# Interface edits in a minibinder against a Pseudomonadota isomerase

The target was an isomerase from Pseudomonadota, or possibly one domain of it: MNTPRHADPRIAAIVQAYEALSPQGLTQLAQIYTEDARFKDPFNEVHGVPAITAIFEHMFRTLEAPRFVVHEAVVQGRQCFLTWDFIFGLKGKAQPPLVVRGASHLRLAEDGRIEMHRDYWDVAEELYEKLPVLGALMRWLKRRVNAG

The starting binder had the sequence: SKKFMGLTEEEIKELNRLMQQLLDLLIEIEANGFNITRAQRRKVDRLVYEIVRIFDKSGNPILMMIGAMIEDDVYETID

Co-folded model of the target and the binder:
């Protein structure tokens, strides 16, 4: 009998959904988030499953074959931290896949669904210190894209 | 001589300059109800091209992804 990769069944379900994410499978997001879940990453801060789904839809439109590979999970009570590789290409460009490393902080509701999700990328804080206009530009763009 | 994520200090300064020009232009376009002129569109195209070019030249996956996101978001906003 093989030992499961993630012993906590709440985490196993979340990781499976995250790694299986595809343009056709975005409805799985409704299954792992609470309806009013909050989501934040270096570029987005949104509320509710429709807005979270839109972030992932945009990712598939922007990038070539984006996918996540989850490595470690640390779980205590309702708090979970994941580490992962985000692997992708650029559309219309022939080059090896690119890899971004990061982490997620998840807070779980009583039923095991995600009620708060925050992604951290390596160097994001230093990036915005070196490129201060980037933050303002991305916030302006995301308000327009997300509002429309 | 020191690089940050594959960018020289000069490239970082140029990126900040270009992104400020793009942001200022986008705000101007928004203030006019997104009635973009041909000259404004050409300026957006030039700024986006140069910004993406520098991000791609860095060779850094995070920066290259950001360049793609900026390009996609700009044209989703003004088209």
């Amino acid at each position: 009998m093989n030992t499961p990769r993630h012993a906590d069944p709440r985490i196993a379900a979340i990781v499976q959904a995250y790694e299986a994410l595809s343009p056709q499978g975005l409805t799985q997001l409704a299954q792992i988030y609470t309806e009013d879940a909050r989501f934040k990453d270096p570029f987005n801060e949104v509320h509710g499953v429709p807005a979270i789904t839109a972030i992932f839809e945009h990712m598939f439109r922007t990038l070539e074959a984006p996918r996540f590979v989850v490595h470690e999970a640390v779980v205590q009570g309702r708090q979970c931290f994941l580490t992962w590789d985000f692997i992708f290409g650029l559309k219309g460009k022939a080059q090896p896949p690119l890899v971004v490393r990061g982490a997620s902080h998840l807070r779980l509701a009583e039923d095991g669904r995600i009620e708060m999700h925050r992604d951290y990328w390596d160097v994001a804080e230093e990036l915005y210190e070196k490129l201060p206009v980037l933050g303002a530009l991305m916030r302006w763009l995301k308000r327009r894209v997300n509002a429309g | 001589s020191k690089k940050f994520m594959g960018l020289t200090e000069e490239e970082i300064k140029e990126l900040n300059r270009l992104m400020q020009q793009l942001l200022d232009l986008l705000i101007e376009i928004e203030a006019n109800g997104f009635n973009i002129t041909r000259a404004q569109r050409r300026k957006v195209d030039r700024l986006v091209y140069e910004i993406v070019r520098i991000f791609d030249k860095s060779g850094n996956p995070i920066l290259m992804m950001i360049g793609a996101m900026i390009e996609d978001d700009v044209y989703e906003t003004i088209d």

All structures and binding effects described here were computed, and would need to be confirmed by experiment.

## Contacts with target Leu141 and Lys93

When the first step changed binder Val74 to Thr, the predicted complex was about as tight as that of the starting design, which remained the template, the best design so far. Val74, in the third helix, lay against target Leu141, whereas threonine only grazed it. A similarly sized but more polar side chain was thus tolerated, suggesting that this hydrophobic contact contributed little.

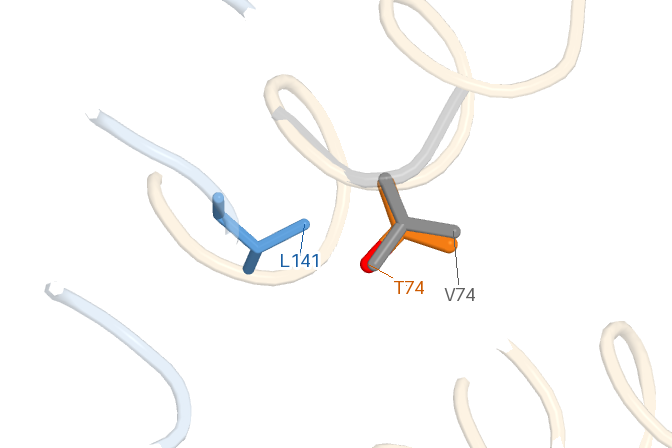
Binder Val74 to Thr beside target Leu141, with the old side chain in gray, the new one in orange and the target in blue. These views use one predicted model apiece and draw its polar contacts as dashes; the text follows the consensus of the predictions, so the two can differ.

Computationally, the binder carrying Asp56 to Ser bound comparably to the template, and the edit was not kept. Asp56, in the second helix, formed a salt bridge with target Lys93, while the short, neutral serine made no lasting contact with the target. The bridge appeared dispensable, as ion pairs often are when water competes for both charges.

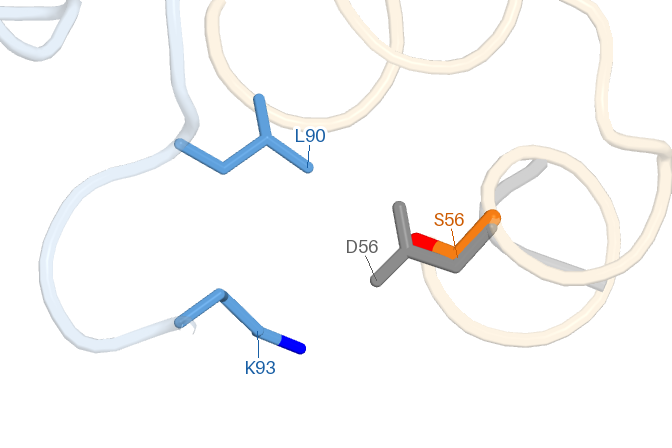
Binder Asp56 to Ser, with target Leu90 and Lys93.

Carrying Val74 to Trp, the binder was essentially unchanged in predicted binding, so the template again stood. Despite its bulk, tryptophan scarcely reached target Leu141. Binder Leu23 and Ile70 left target Leu137 and met target Val133 and Leu141, respectively, while binder Thr77 lost touch with target Arg144. With both threonine and tryptophan tolerated, position 74 seemed to ask little of its side chain.

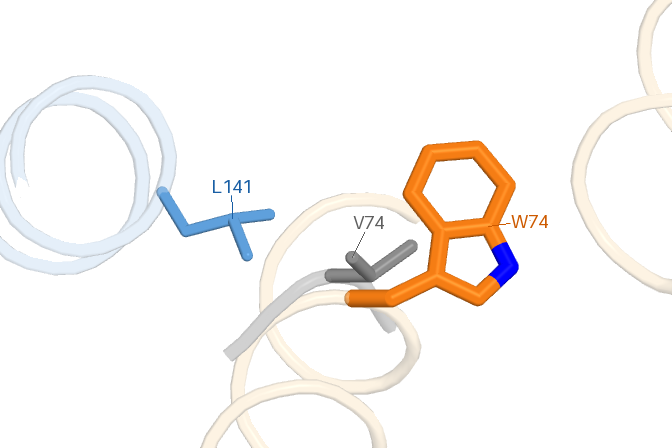
Binder Val74 to Trp, with target Leu141.

## The surface around target Thr62 and Trp121

Predicted binding improved with binder Gln20 to Asn and Asp72 to Asn, and this pair entered the template. In the first helix, residue 20 rested on target Val133 before and after shortening. In the third, Asp72 had hydrogen-bonded to target His58 and Thr62, whereas Asn72 kept only the bond and packing with Thr62. Nearby, binder Met65 reached target Phe43 and binder Met69 reached target Thr62, although binder Asp73 lost its salt bridge to target Lys142. Removing a charge may have let the helix settle more closely, but neither edit could be credited alone.

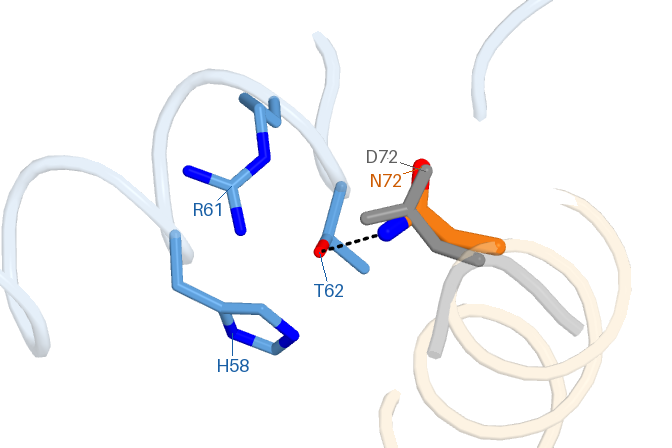
Binder Asp72 to Asn, with target His58, Arg61 and Thr62.

When binder Asn72 to Val was introduced, the modelled complex was not appreciably tighter or weaker, and the template kept asparagine. Valine still leaned on target Thr62 but could not hydrogen-bond to it, and the bridge between binder Asp73 and target Lys142 returned. Either the hydrogen bond mattered little or other contacts made up for it.

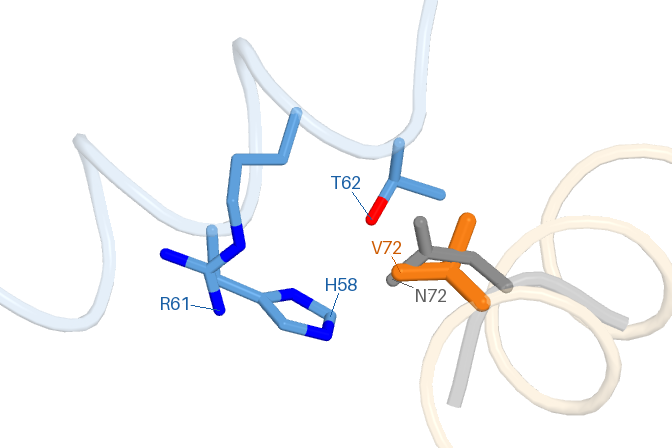
Binder Asn72 to Val, with target His58, Arg61 and Thr62.

In the next step, the binder carrying Met65 to Val was computed to bind less favorably than the template and was set aside. Met65 extended from the third helix into a hydrophobic pocket formed by target Phe43, Leu63, Phe86, Phe88 and Trp121. Valine no longer reached Phe43 or Phe86, and binder Met69 parted from target Thr62. The pocket probably needed the length and flexibility of methionine, and β-branched valine is also less suited to a helix.

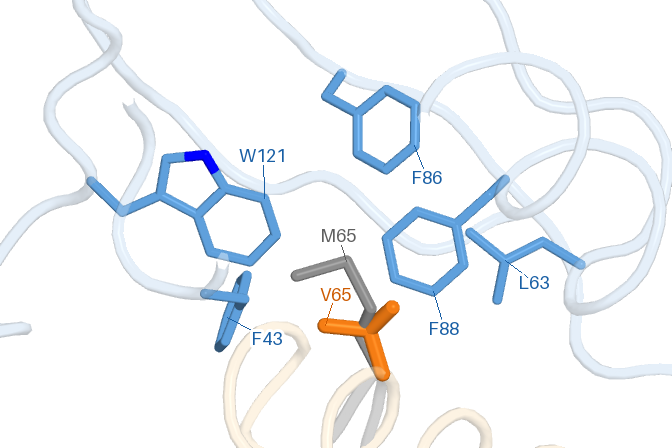
Binder Met65 to Val, with target Phe43, Leu63, Phe86, Phe88 and Trp121.

Carrying Met69 to Trp, the binder improved in predicted binding and became the new template. One helical turn beyond position 65, Met69 had touched target Phe43, His58, Thr62 and Met138. Tryptophan retained these partners and added target Trp121. Its binder neighbours gave way, with Ile62 leaving target Trp121, Met65 leaving target Phe43 and Ile70 leaving target Met138. The broad, rigid indole plausibly filled this aromatic region better than the smaller side chains had together.

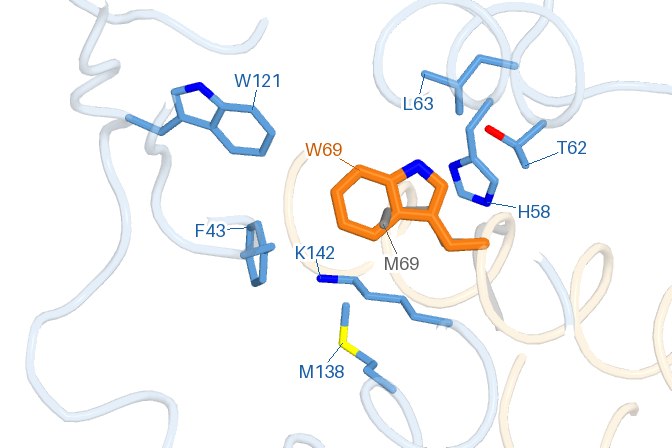
Binder Met69 to Trp, with target residues including Phe43, His58, Thr62, Trp121 and Met138.

## The charged sites at target Arg61 and Lys93

With binder Glu76 to Gln and Thr77 to Val, the predicted verdict was much worse binding, and neither edit was kept. Both lay at the end of the third helix. Glu76 had formed a salt bridge with target Arg61, which neutral glutamine exchanged for contact with target Val145. Valine preserved the packing of Thr77 against target Trp140 and Arg144. The lost charge pair was the more visible explanation, although the step did not separate it from loss of the threonine hydroxyl.

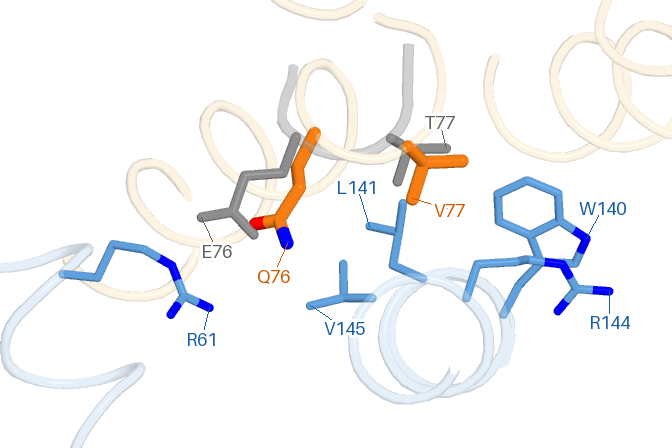
Binder Glu76 to Gln and Thr77 to Val, with target Arg61, Trp140, Leu141, Arg144 and Val145.

When binder Asp56 to Glu was introduced, the predicted complex was weaker, so aspartate stayed. The longer side chain maintained the salt bridge with target Lys93 and also met target Leu90. These contacts did not explain the loss. Since serine had been tolerated, the extra length may have been harder to accommodate than the absence of a charge.

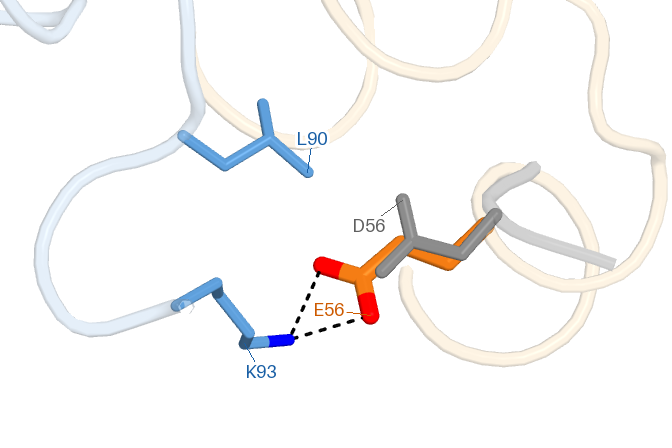
Binder Asp56 to Glu, with target Leu90 and Lys93.

## Contacts around target Trp140 and His58

Computationally, the binder carrying Leu23 to Ile and Ile62 to Thr compared unfavorably with the template and was discarded. In the first helix, Leu23 had covered target Ala136, Leu137 and Trp140, but isoleucine, which branches nearer the backbone, missed Trp140. In the third helix, Ile62 had contacted target Phe43, Val100, Asp122 and Val123, whereas threonine met only target Trp121. Reduced hydrophobic packing at either site could have accounted for the result.

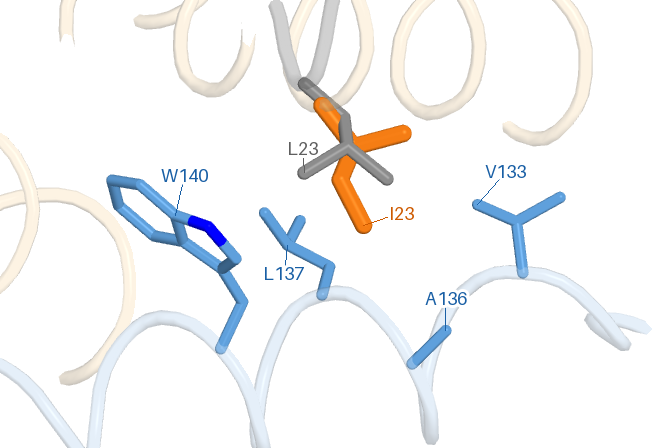
Binder Leu23 to Ile, with target Val133, Ala136, Leu137 and Trp140.

Carrying Glu30 to Met, the binder was impaired in modelled binding, and the template was retained. Glu30, in the first helix, lay against target Trp140 and Arg144, accepting a hydrogen bond from the former and forming a salt bridge with the latter. Methionine preserved the packing but neither polar interaction, which implied that the carboxylate itself was valuable.

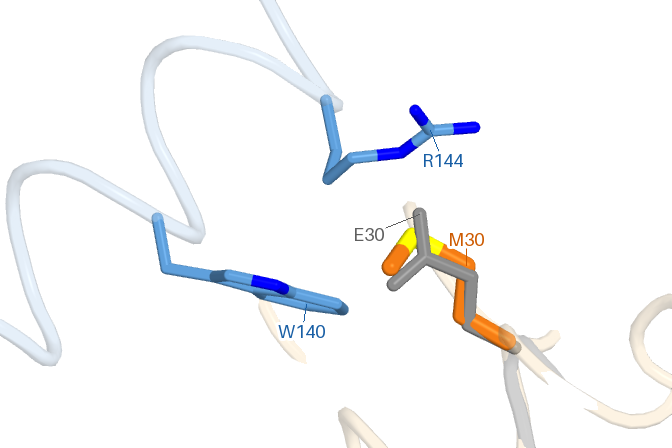
Binder Glu30 to Met, with target Trp140 and Arg144.

Predicted binding worsened greatly with binder Asn20 to Thr and Asp73 to Ala, and both edits were dropped. Threonine only brushed target Val133, on which asparagine had rested. Asp73, in the third helix, had hydrogen-bonded to target His58 and touched target Leu141 and Val145, of which alanine kept only Leu141. Binder Trp69 now bonded to target His58 but left target Phe43 and Trp121, and binder Asn72 left target Thr62. Asp73 may therefore have helped to position its neighbours, although the share due to residue 20 remained unknown.

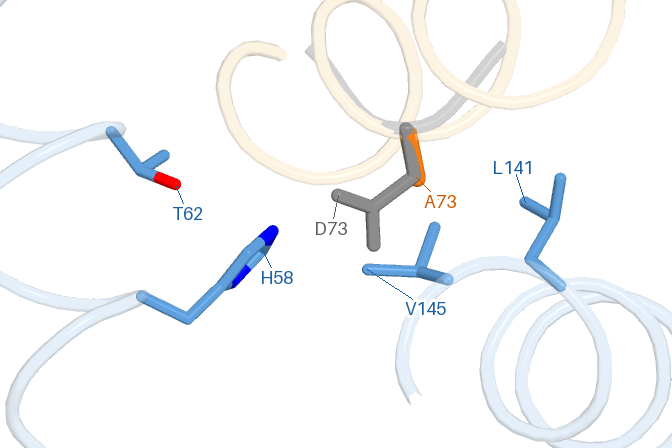
Binder Asp73 to Ala, with target His58, Thr62, Leu141 and Val145.

## The target segment from Trp121 to Val133

When binder Asn16 to Tyr was introduced, the computed complex was weaker, and the edit was not adopted. From the first helix, Asn16 hydrogen-bonded to the backbone of target Lys130 and lay against target Leu131. Tyrosine touched target Leu131 and Val133 but lost the hydrogen bond. The added surface apparently could not replace a short amide placed to meet the main chain.

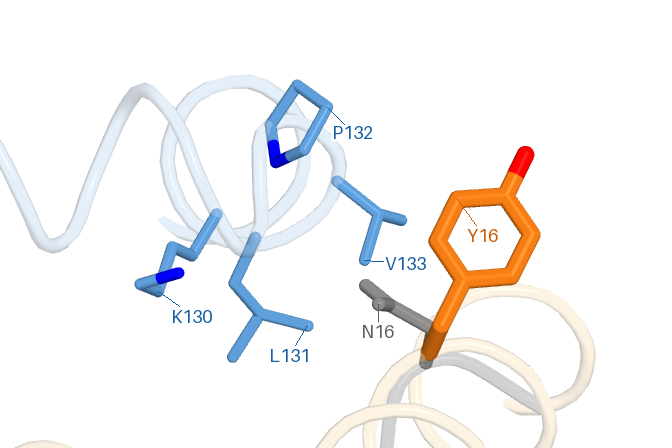
Binder Asn16 to Tyr, with target Lys130, Leu131, Pro132 and Val133.

The binder carrying Trp69 to Met and Thr77 to Val was calculated to bind less favorably than the template, which was left unchanged. Methionine gave up the contact with target Trp121, while valine again stayed against target Trp140 and Arg144. Binder Glu30 also lost its hydrogen bond to target Trp140. Reversing the earlier gain at position 69 could have sufficed to explain the decline, so the effect of Val77 remained unresolved.

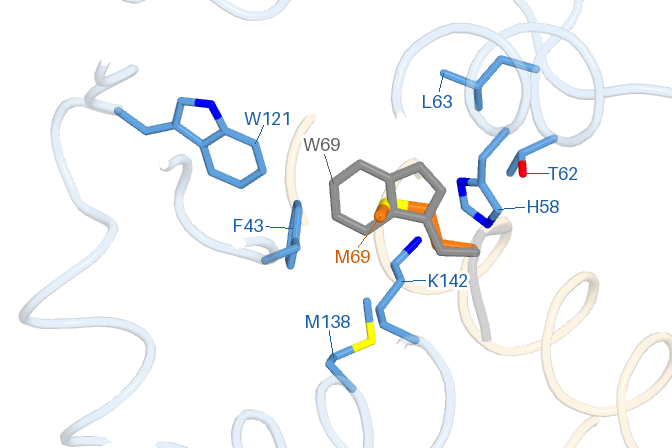
Binder Trp69 to Met, with target residues including Phe43, His58, Thr62, Trp121 and Met138.

Carrying Phe4 to Trp, the binder showed poorer predicted binding, and phenylalanine was kept. Phe4, in the N-terminal loop, sat against target Ala124, Glu126, Leu127 and Lys130. Tryptophan exchanged target Ala124 for Leu131 and held the rest, while further packing appeared along the binder's third helix. The contacts gave no clear reason for the loss, though the larger ring may have fitted less comfortably.

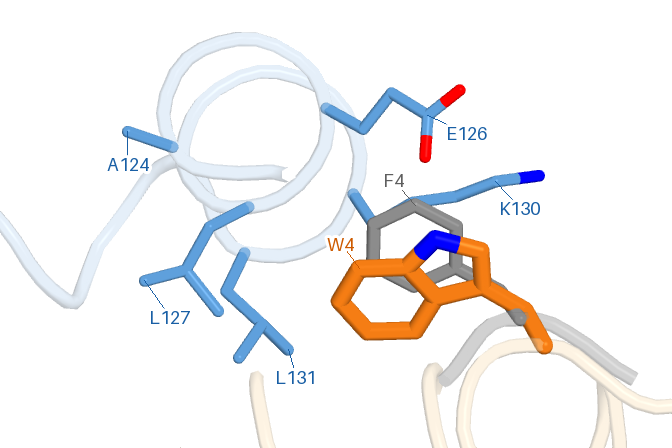
Binder Phe4 to Trp, with target Ala124, Glu126, Leu127, Lys130 and Leu131.

For binder Phe4 to Asp and Leu26 to Arg, the computed verdict was far weaker binding, and the pair was rejected. Aspartate formed a salt bridge with target Lys130, but surrendered most of the ring's packing and approached the negative charge of target Glu126. In the first helix, arginine touched target Trp140 as leucine had, but came close to positively charged target Arg143. Binder Glu30 lost its bridge to target Arg144, and both it and binder Phe34 ceased to pack against target Trp140. Repulsion and lost packing could have contributed at either site.

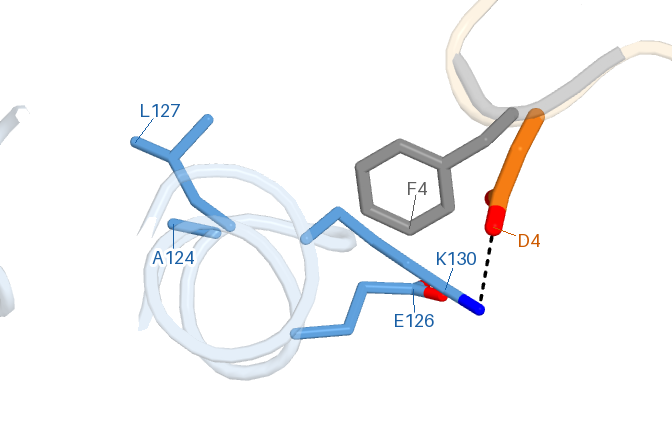
Binder Phe4 to Asp, with target Ala124, Glu126, Leu127 and Lys130.

## The interface as a whole

The best design carried Gln20 to Asn, Met69 to Trp and Asp72 to Asn. It was predicted to bind far better than the starting design, and its interface was modelled with confidence.

Its sequence was: SKKFMGLTEEEIKELNRLMNQLLDLLIEIEANGFNITRAQRRKVDRLVYEIVRIFDKSGNPILMMIGAWIENDVYETID

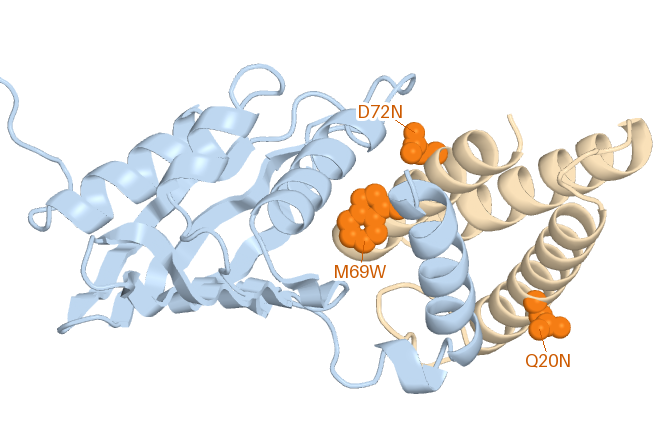
The final complex, with the target in pale blue, the binder in pale orange and the side chains that differ from the start as orange spheres.

The predictions favored large hydrophobic side chains facing the target's aromatic pocket, specifically methionine at binder position 65 and tryptophan at 69. They also favored binder Phe4, the short amide of Asn16 against the backbone of target Lys130, and the carboxylate of binder Glu30 beside target Trp140 and Arg144. Paired edits gave less direct support for hydrophobic residues at binder positions 23, 26 and 62, acids at 73 and 76, and asparagine at 20 with a neutral residue at 72. Binder position 74 was permissive, and 56 accepted serine but not glutamate. The models argued against shortening the side chain at 65, enlarging the ring at 4, trading the polar interactions at 16 or 30 for packing alone, and placing like charges beside target Glu126 and Arg143.